# A minibinder on the helical face of a DUF1569 protein

The binder covers a helical surface rich in aliphatic and aromatic side chains, bordered by polar and positively charged residues. This surface belongs to the DUF1569 domain-containing protein from a Saprospiraceae bacterium, and the 75-residue minibinder meets it with two helices.

Target sequence: MKKPLILNNLGEVVTFLDRIESNPDIPVSGDWDAFQNLSHCALTMEFTLEGYPLMHSKLFRVTVGKLAFHYFDWRGYMQHDTSEPTKGTKPFPPNGTLAGIQRLRKAINAFDAWQGKLQPHEAFGSLTKNQYAHFHSMHIANHLEQFQF

Starting binder: MKEEKEEEKEILKEDVEAAEKIKGEIKKDVKELANEEGLEKDRKKGEYGWEELEETLKELKKALEELEEELEEEE

Folding the sequences together gives this model.
């Protein structure tokens, strides 16, 4: 069983991005290149501020979704299909690693600075800012596992 | 309307699929971790939420079946 990458907060994510930026030619496993993985993560964070395009039902979000979020939040990591785009979107076309890092840094900065209402997550429903920060840390970590240091 | 019911059907299908994946993941983790130290507390949490997960999954499947039957009766 693969060991998950644990990133506990967005600060640890940023530190990991610094590693990638120092060696942007690091091989990436799976179907997506570095840019595609990083930009997908950035898009998910952007949706936290703007709203997700497609949502699970309200019944799902307030029951199964809440249970799942609390389980993952407690476990400290997520493991899902890293080649599956966010519902209602298409995979990004390939591009350079540094462009992906730039987009994700921008998304993290925008999220950290945001003082408005957060949009409900497509599956987990309403989350506090701290909960969303941890979700994004786990989500990004799962994609960063594809980077072959 | 019929178009709205088709959209609702798609959403319920995705709900059931996601719930099945979550159920499977929790079940696998509980089984694998039951043989390792430090998992007793986690098992209790998993068991407590399990009934709610099972009940919701049953409700989602029932709602999907009813909607599919309505759609099979052409309008």
């Amino acid at each position: 069983m693969k060991k998950p990458l644990i990133l506990n907060n967005l600060g640890e994510v940023v530190t990991f991005l610094d590693r990638i930026e120092s060696n942007p030619d690091i091989p990436v496993s799976g179907d997506w290149d570095a840019f595609q993985n990083l930009s997908h993560c950035a898009l998910t964070m952007e949706f936290t501020l703007e709203g997700y395009p497609l949502m699970h039902s309200k019944l799902f979000r307030v029951t199964v979704g809440k249970l799942a979020f609390h389980y993952f939040d407690w476990r400290g990591y997520m493991q899902h299909d890293t080649s599956e785009p966010t519902k209602g979107t298409k995979p990004f076309p390939p591009n350079g690693t540094l462009a992906g890092i730039q987009r994700l840094r921008k998304a993290i900065n925008a999220f950290d600075a945001w003082q408005g209402k957060l949009q409900p997550h497509e599956a987990f429903g309403s989350l506090t800012k701290n909960q969303y920060a941890h979700f994004h840390s786990m989500h990004i970590a799962n994609h960063l596992e594809q980077f072959q240091f | 309307m019929k178009e709205e019911k088709e959209e609702e059907k798609e959403i319920l299908k995705e709900d059931v699929e996601a719930a099945e994946k979550i159920k499977g993941e929790i079940k696998k983790d509980v089984k694998e971790l039951a043989n390792e130290e430090g998992l007793e507390k986690d098992r209790k949490k998993g068991e407590y939420g399990w009934e709610e997960l099972e009940e919701t999954l049953k409700e989602l499947k029932k709602a999907l079946e009813e909607l599919e039957e309505e759609l099979e009766e052409e309008e």

All structures and effects on binding here come from computational prediction, not measurement.

## The hydrophobic centre

Is binding diminished by A to H at position 19?

Prediction: Yes, diminished. Binder A19, in the first helix, rests against target V64, and with histidine the binder cannot be placed reliably. The ring is probably too bulky for the space, so alanine stays.

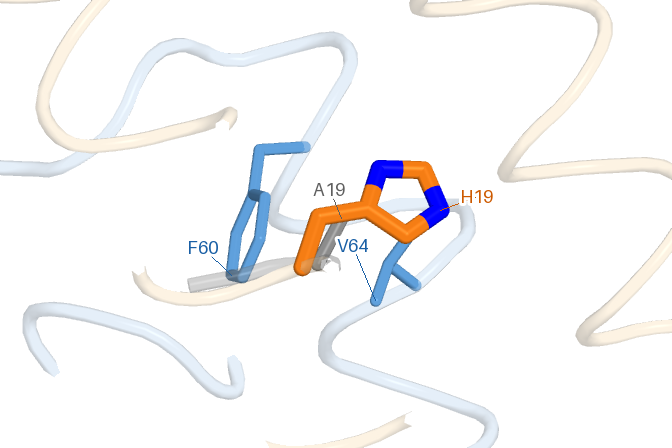
A to H at position 19 near target F60 and V64, with the old side chain gray, the new one orange and target residues blue. Here and below, any dashes link polar atoms that lie close in one sampled model; some don't hold up in repeat predictions, and the text doesn't count them.

Is T to S at position 56 enhancing, neutral or detrimental for affinity?

Prediction: Enhancing. In the second helix, serine keeps threonine's contact with target T63 but loses V64. Meanwhile, binder E52 reaches target L67 and binder L60 reaches target F60, so removing a methyl group may let the helix settle differently. This variant becomes the working design, the base for further replacements.

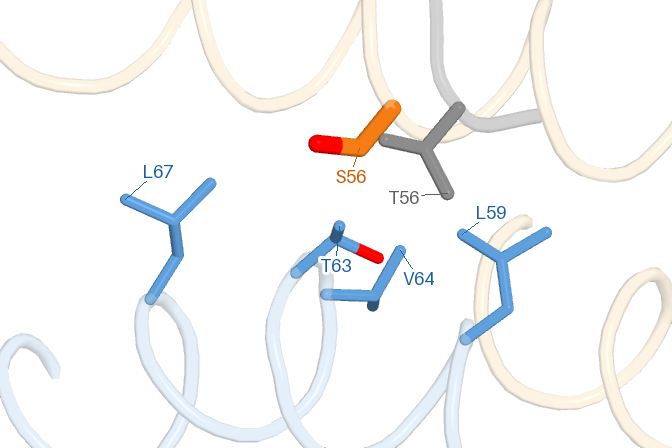
T to S at position 56, with target L59, T63, V64 and L67.

Does L to R at position 53 reduce affinity?

Prediction: No, it leaves it about as is. Leucine touches target V64, whereas arginine lies against Y71 and W74 and hydrogen-bonds to Y71. The binder shifts, and the contacts it gains seem to offset those it loses. Leucine is retained.

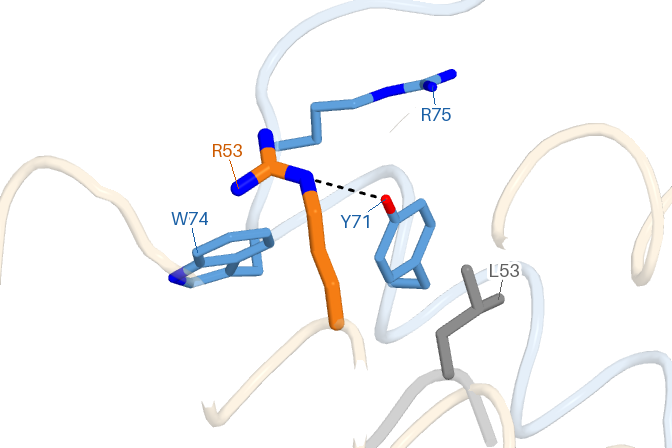
L to R at position 53 near target Y71, W74 and R75, with the old binder overlaid on the new pose.

What happens to target engagement with E to D at position 25, G to F at position 49 and S to L at position 56?

Prediction: Probably much stronger engagement. Where glycine makes no lasting contact, binder F49 nestles among target L67, H70, Y71 and W74. Binder L56 reaches beyond target T63 to V64 and L67. The shorter binder D25 gives up glutamate's contact with target F72 and its salt bridge to R75. Added hydrophobic burial plausibly outweighs that loss, though this variant cannot divide the credit. All three replacements enter the working design.

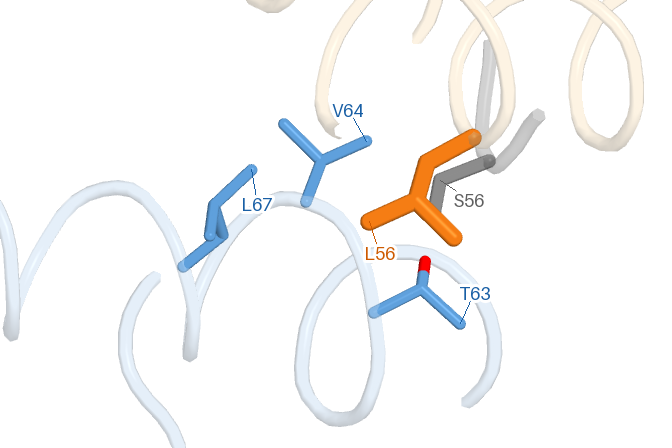
S to L at position 56, with target T63, V64 and L67.

Does binding rise after A to V at position 19, L to W at position 53 and L to N at position 56?

Prediction: No, it falls sharply. All three original residues touch target V64, and the variant has no dependable pose. Crowding or a polar amide in this greasy patch could be responsible. None of the replacements is kept.

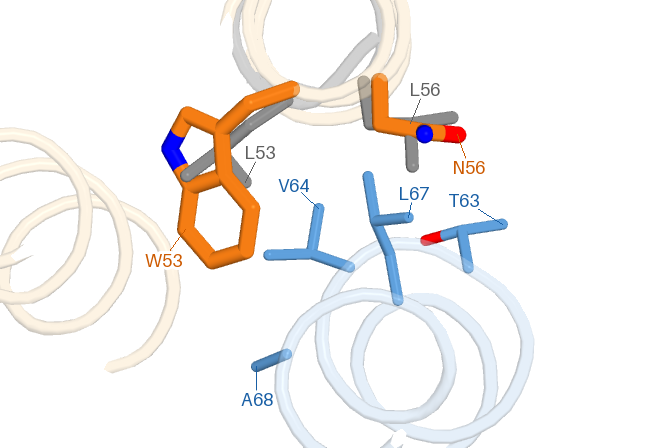
L to W at position 53 and L to N at position 56, with target T63, V64, L67 and A68.

## The polar loop and the aromatic patch

Is binding tighter or looser after K to L at position 2, L to F at position 12 and D to S at position 15?

Prediction: Much looser, with no convincing bound arrangement. In the working design, K2 makes no stable contact and L12 only grazes target S57. Binder D15, however, touches target F60 and hydrogen-bonds to H56 and S57, including the S57 backbone. Losing that network is the likeliest cause, although it is not tested alone. The variant is dropped.

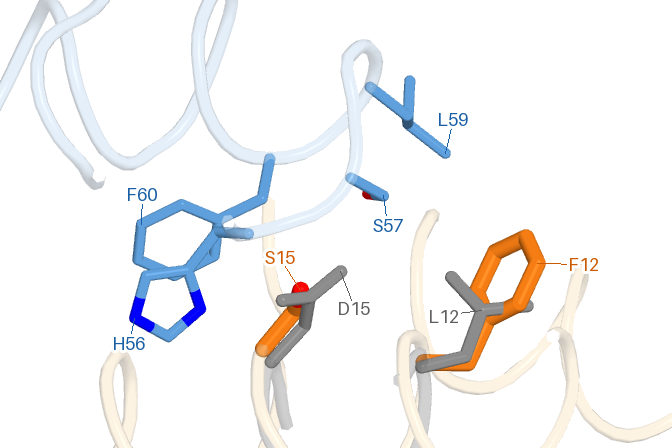
D to S at position 15 and L to F at position 12, overlaid on the earlier pose beside target H56, S57, L59 and F60.

Is binding diminished by F to N at position 49?

Prediction: Yes, greatly. Asparagine holds none of phenylalanine's contacts with target L67, H70, Y71 and W74. The binder moves, and its D42 and K45 also leave target W74. This single replacement suggests that the patch needs the broad surface a ring supplies, and binder F49 stays.

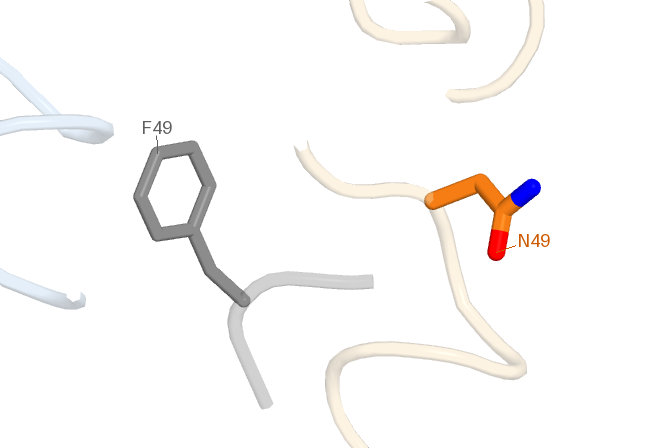
F to N at position 49, with the old binder overlaid on the new pose and no target residue near enough to draw.

## Around the rim

Is A to R at position 18 enhancing, neutral or detrimental?

Prediction: Neutral. Arginine preserves alanine's contact with target F60, packs and hydrogen-bonds with H56, and forms a salt bridge with E122. The cost of ordering and desolvating a long, charged side chain may cancel those gains. Alanine remains.

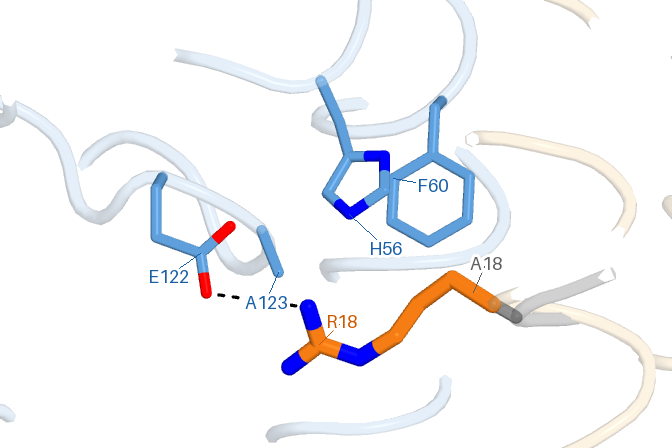
A to R at position 18, with target H56, F60, E122 and A123.

Does L to E at position 33 reduce affinity?

Prediction: No, it is essentially unchanged. Leucine leans on target R75, while glutamate finds no steady partner despite its complementary charge. Binder D25 pairs with that arginine instead, perhaps compensating. The replacement is not adopted.

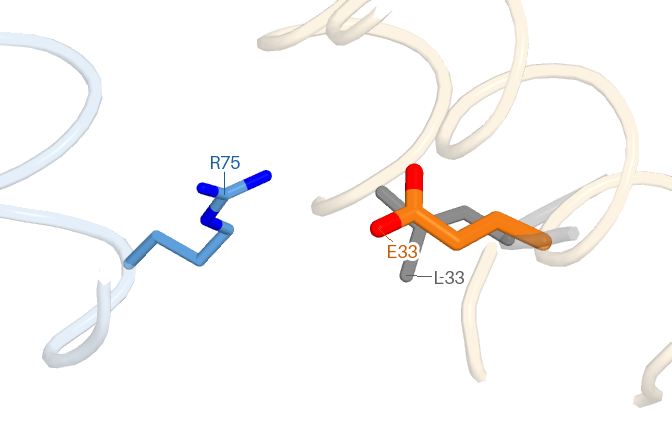
L to E at position 33, with target R75.

What does A to V at position 63 do to target engagement?

Prediction: Probably nothing. Both side chains merely brush target L59, so the extra carbons apparently bury little surface. The working design keeps alanine.

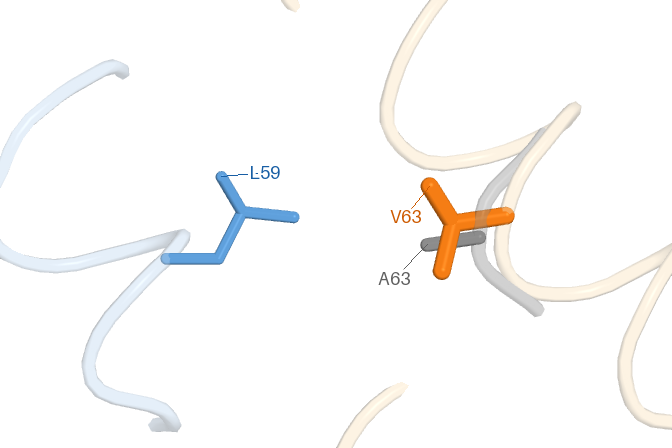
A to V at position 63, with target L59.

Does binding rise after L to N at position 12, A to P at position 18 and A to D at position 63?

Prediction: No, it drops steeply, and the binder's placement becomes uncertain. Binder L12 and A63 only skim target S57 and L59 respectively, while binder A18 sits against target F60. Proline disrupts helical hydrogen bonding, making it the leading suspect, but the other replacements may contribute. All are discarded.

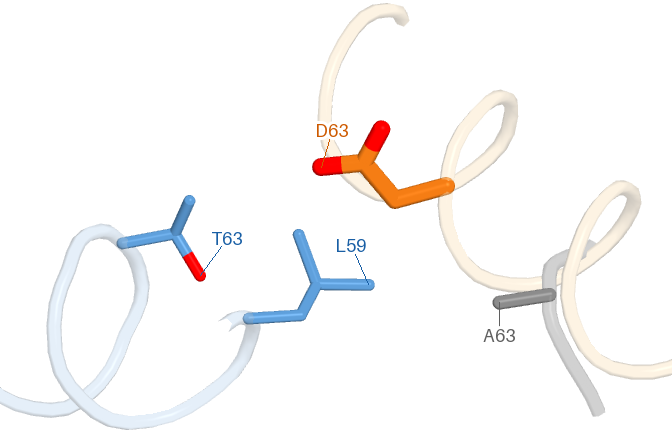
A to D at position 63, overlaid on the earlier pose beside target L59 and T63.

## Across the main contact face

Is binding tighter or looser after L to I at position 33, F to Y at position 49 and E to N at position 52?

Prediction: Neither, really. Isoleucine still meets target R75, and tyrosine covers target L67, H70, Y71 and W74 as phenylalanine does. Asparagine retains only a trace of glutamate's contact with target L67. Either ring appears to suit position 49, and the working design is unchanged.

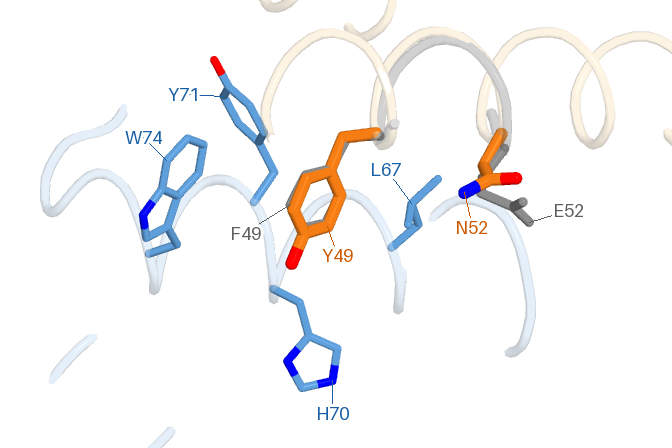
F to Y at position 49 and E to N at position 52, with target L67, H70, Y71 and W74.

Is binding diminished by E to Q at position 14, D to Q at position 15 and E to M at position 59?

Prediction: Yes, severely, and no reliable pose emerges. Binder E14 ordinarily forms a salt bridge with target K87, binder D15 grips target H56 and S57, and binder E59 hardly reaches target L59 and T63. Suspicion again falls on losing aspartate, although the other lost charges may matter too. All three acids stay.

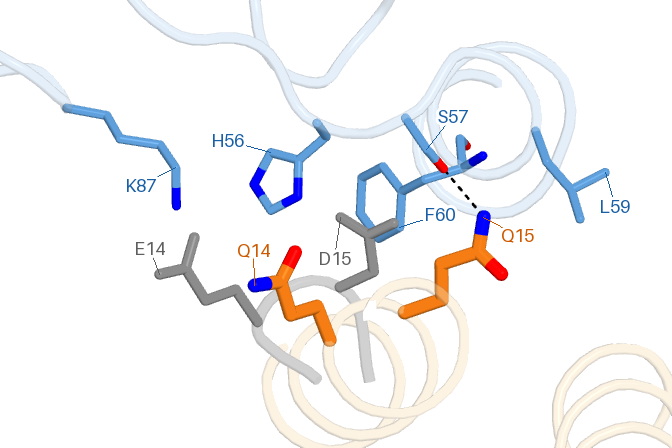
D to Q at position 15 and E to Q at position 14, with target H56, S57, L59, F60 and K87.

Taken together, are I to V at position 11, L to Y at position 12 and L to E at position 53 enhancing, neutral or detrimental?

Prediction: Strongly detrimental. Valine keeps target S57 but loses H56, tyrosine settles against target S57 and L59, and glutamate leaves target V64 and L67 for Y71. The binder shifts, separating its F49 from target L67. Since arginine is tolerated at position 53, losing leucine seems an incomplete explanation; a shorter, acidic side chain may fit especially poorly. The variant is set aside.

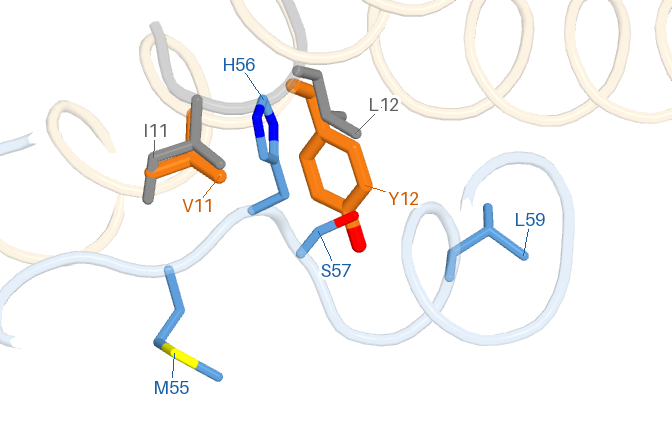
I to V at position 11 and L to Y at position 12, with target M55, H56, S57 and L59.

## The edge around target Y71 and R75

Do L to M at position 12, I to L at position 26 and D to S at position 29 reduce affinity?

Prediction: No, it stays much the same. Methionine loses a faint contact with target S57, and leucine takes isoleucine's place against target Y71. Serine hydrogen-bonds to target Y71 and R75 but lacks aspartate's salt bridge. Binder D25 now engages both residues, possibly making up the difference. None of these replacements is carried forward.

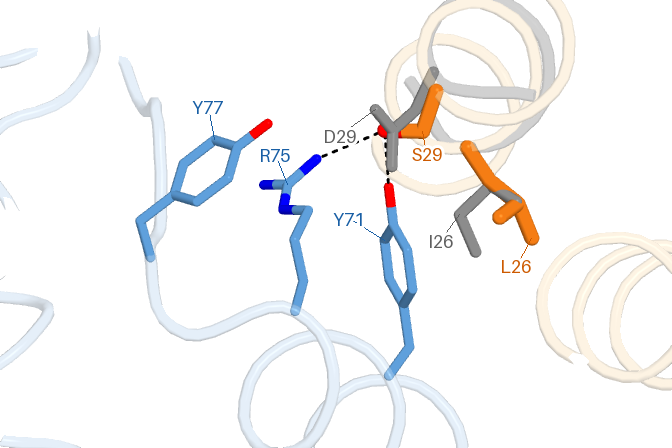
D to S at position 29 and I to L at position 26, with target Y71, R75 and Y77.

How does D to K at position 29 affect target engagement?

Prediction: It probably strengthens it. Lysine lies along target R75 and hydrogen-bonds to Y77. Binder D25 takes over the hydrogen bond to target Y71 and the salt bridge to R75. D25 also does this in the serine variant without a predicted gain, so lysine's longer reach may explain the benefit. K29 joins the working design.

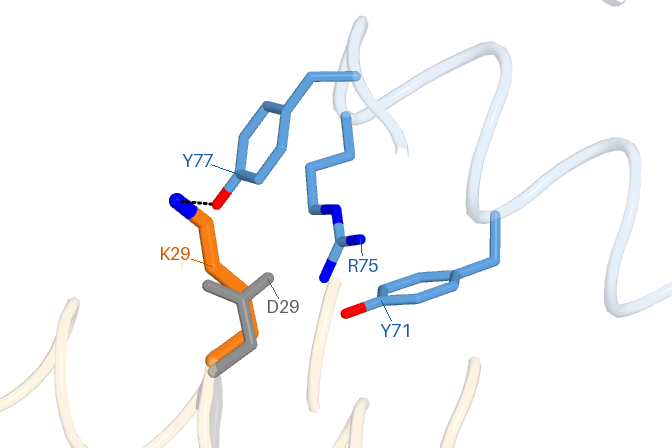
D to K at position 29, with target Y71, R75 and Y77.

Does binding rise after K to Q at position 28?

Prediction: No, it stays flat. Lysine has no persistent target contact, and glutamine just grazes target M1, apparently too lightly to matter. Lysine is kept.

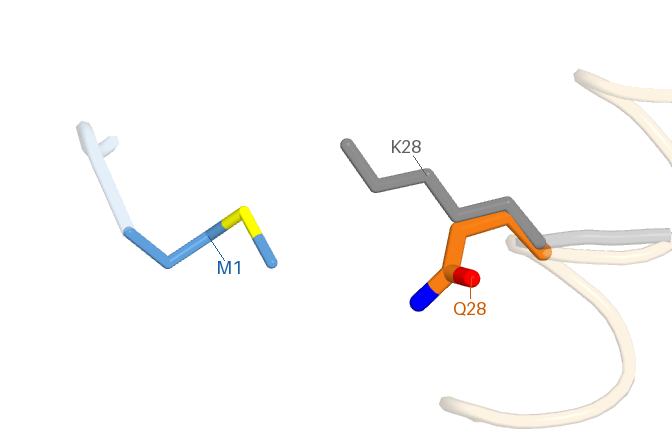
K to Q at position 28, with target M1.

## The whole interface

The best design carries E to D at position 25, D to K at position 29, G to F at position 49 and T to L at position 56, the last by way of serine. It is predicted to bind far better than the starting binder, with a confidently modelled interface.

Final binder: MKEEKEEEKEILKEDVEAAEKIKGDIKKKVKELANEEGLEKDRKKGEYFWEELEELLKELKKALEELEEELEEEE

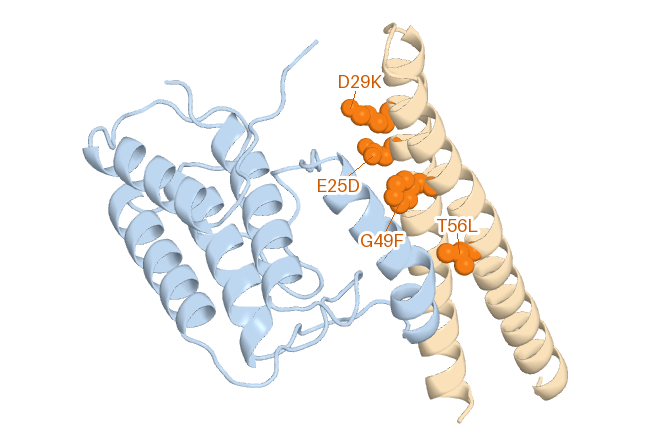
The final complex, with the target pale blue, the binder pale orange and side chains that differ from the start as orange spheres.

On the binder's second helix, the predictions favor an aromatic ring at position 49 against target L67, H70, Y71 and W74, accompanied by leucines at 53, 56 and 60 around target V64. On the first helix, they favor a small residue at 19, and lysine at 29 reaching target Y77 while aspartate at 25 engages target Y71 and R75. They also support keeping binder E14 and especially D15 beside the target's loops, though that evidence comes from combined replacements.

The clearest things to avoid are histidine at binder position 19 and a small polar residue at 49. Proline at 18, glutamate at 53 and asparagine at 56 are suspect by association. Extra contacts at the rim do not necessarily improve predicted binding.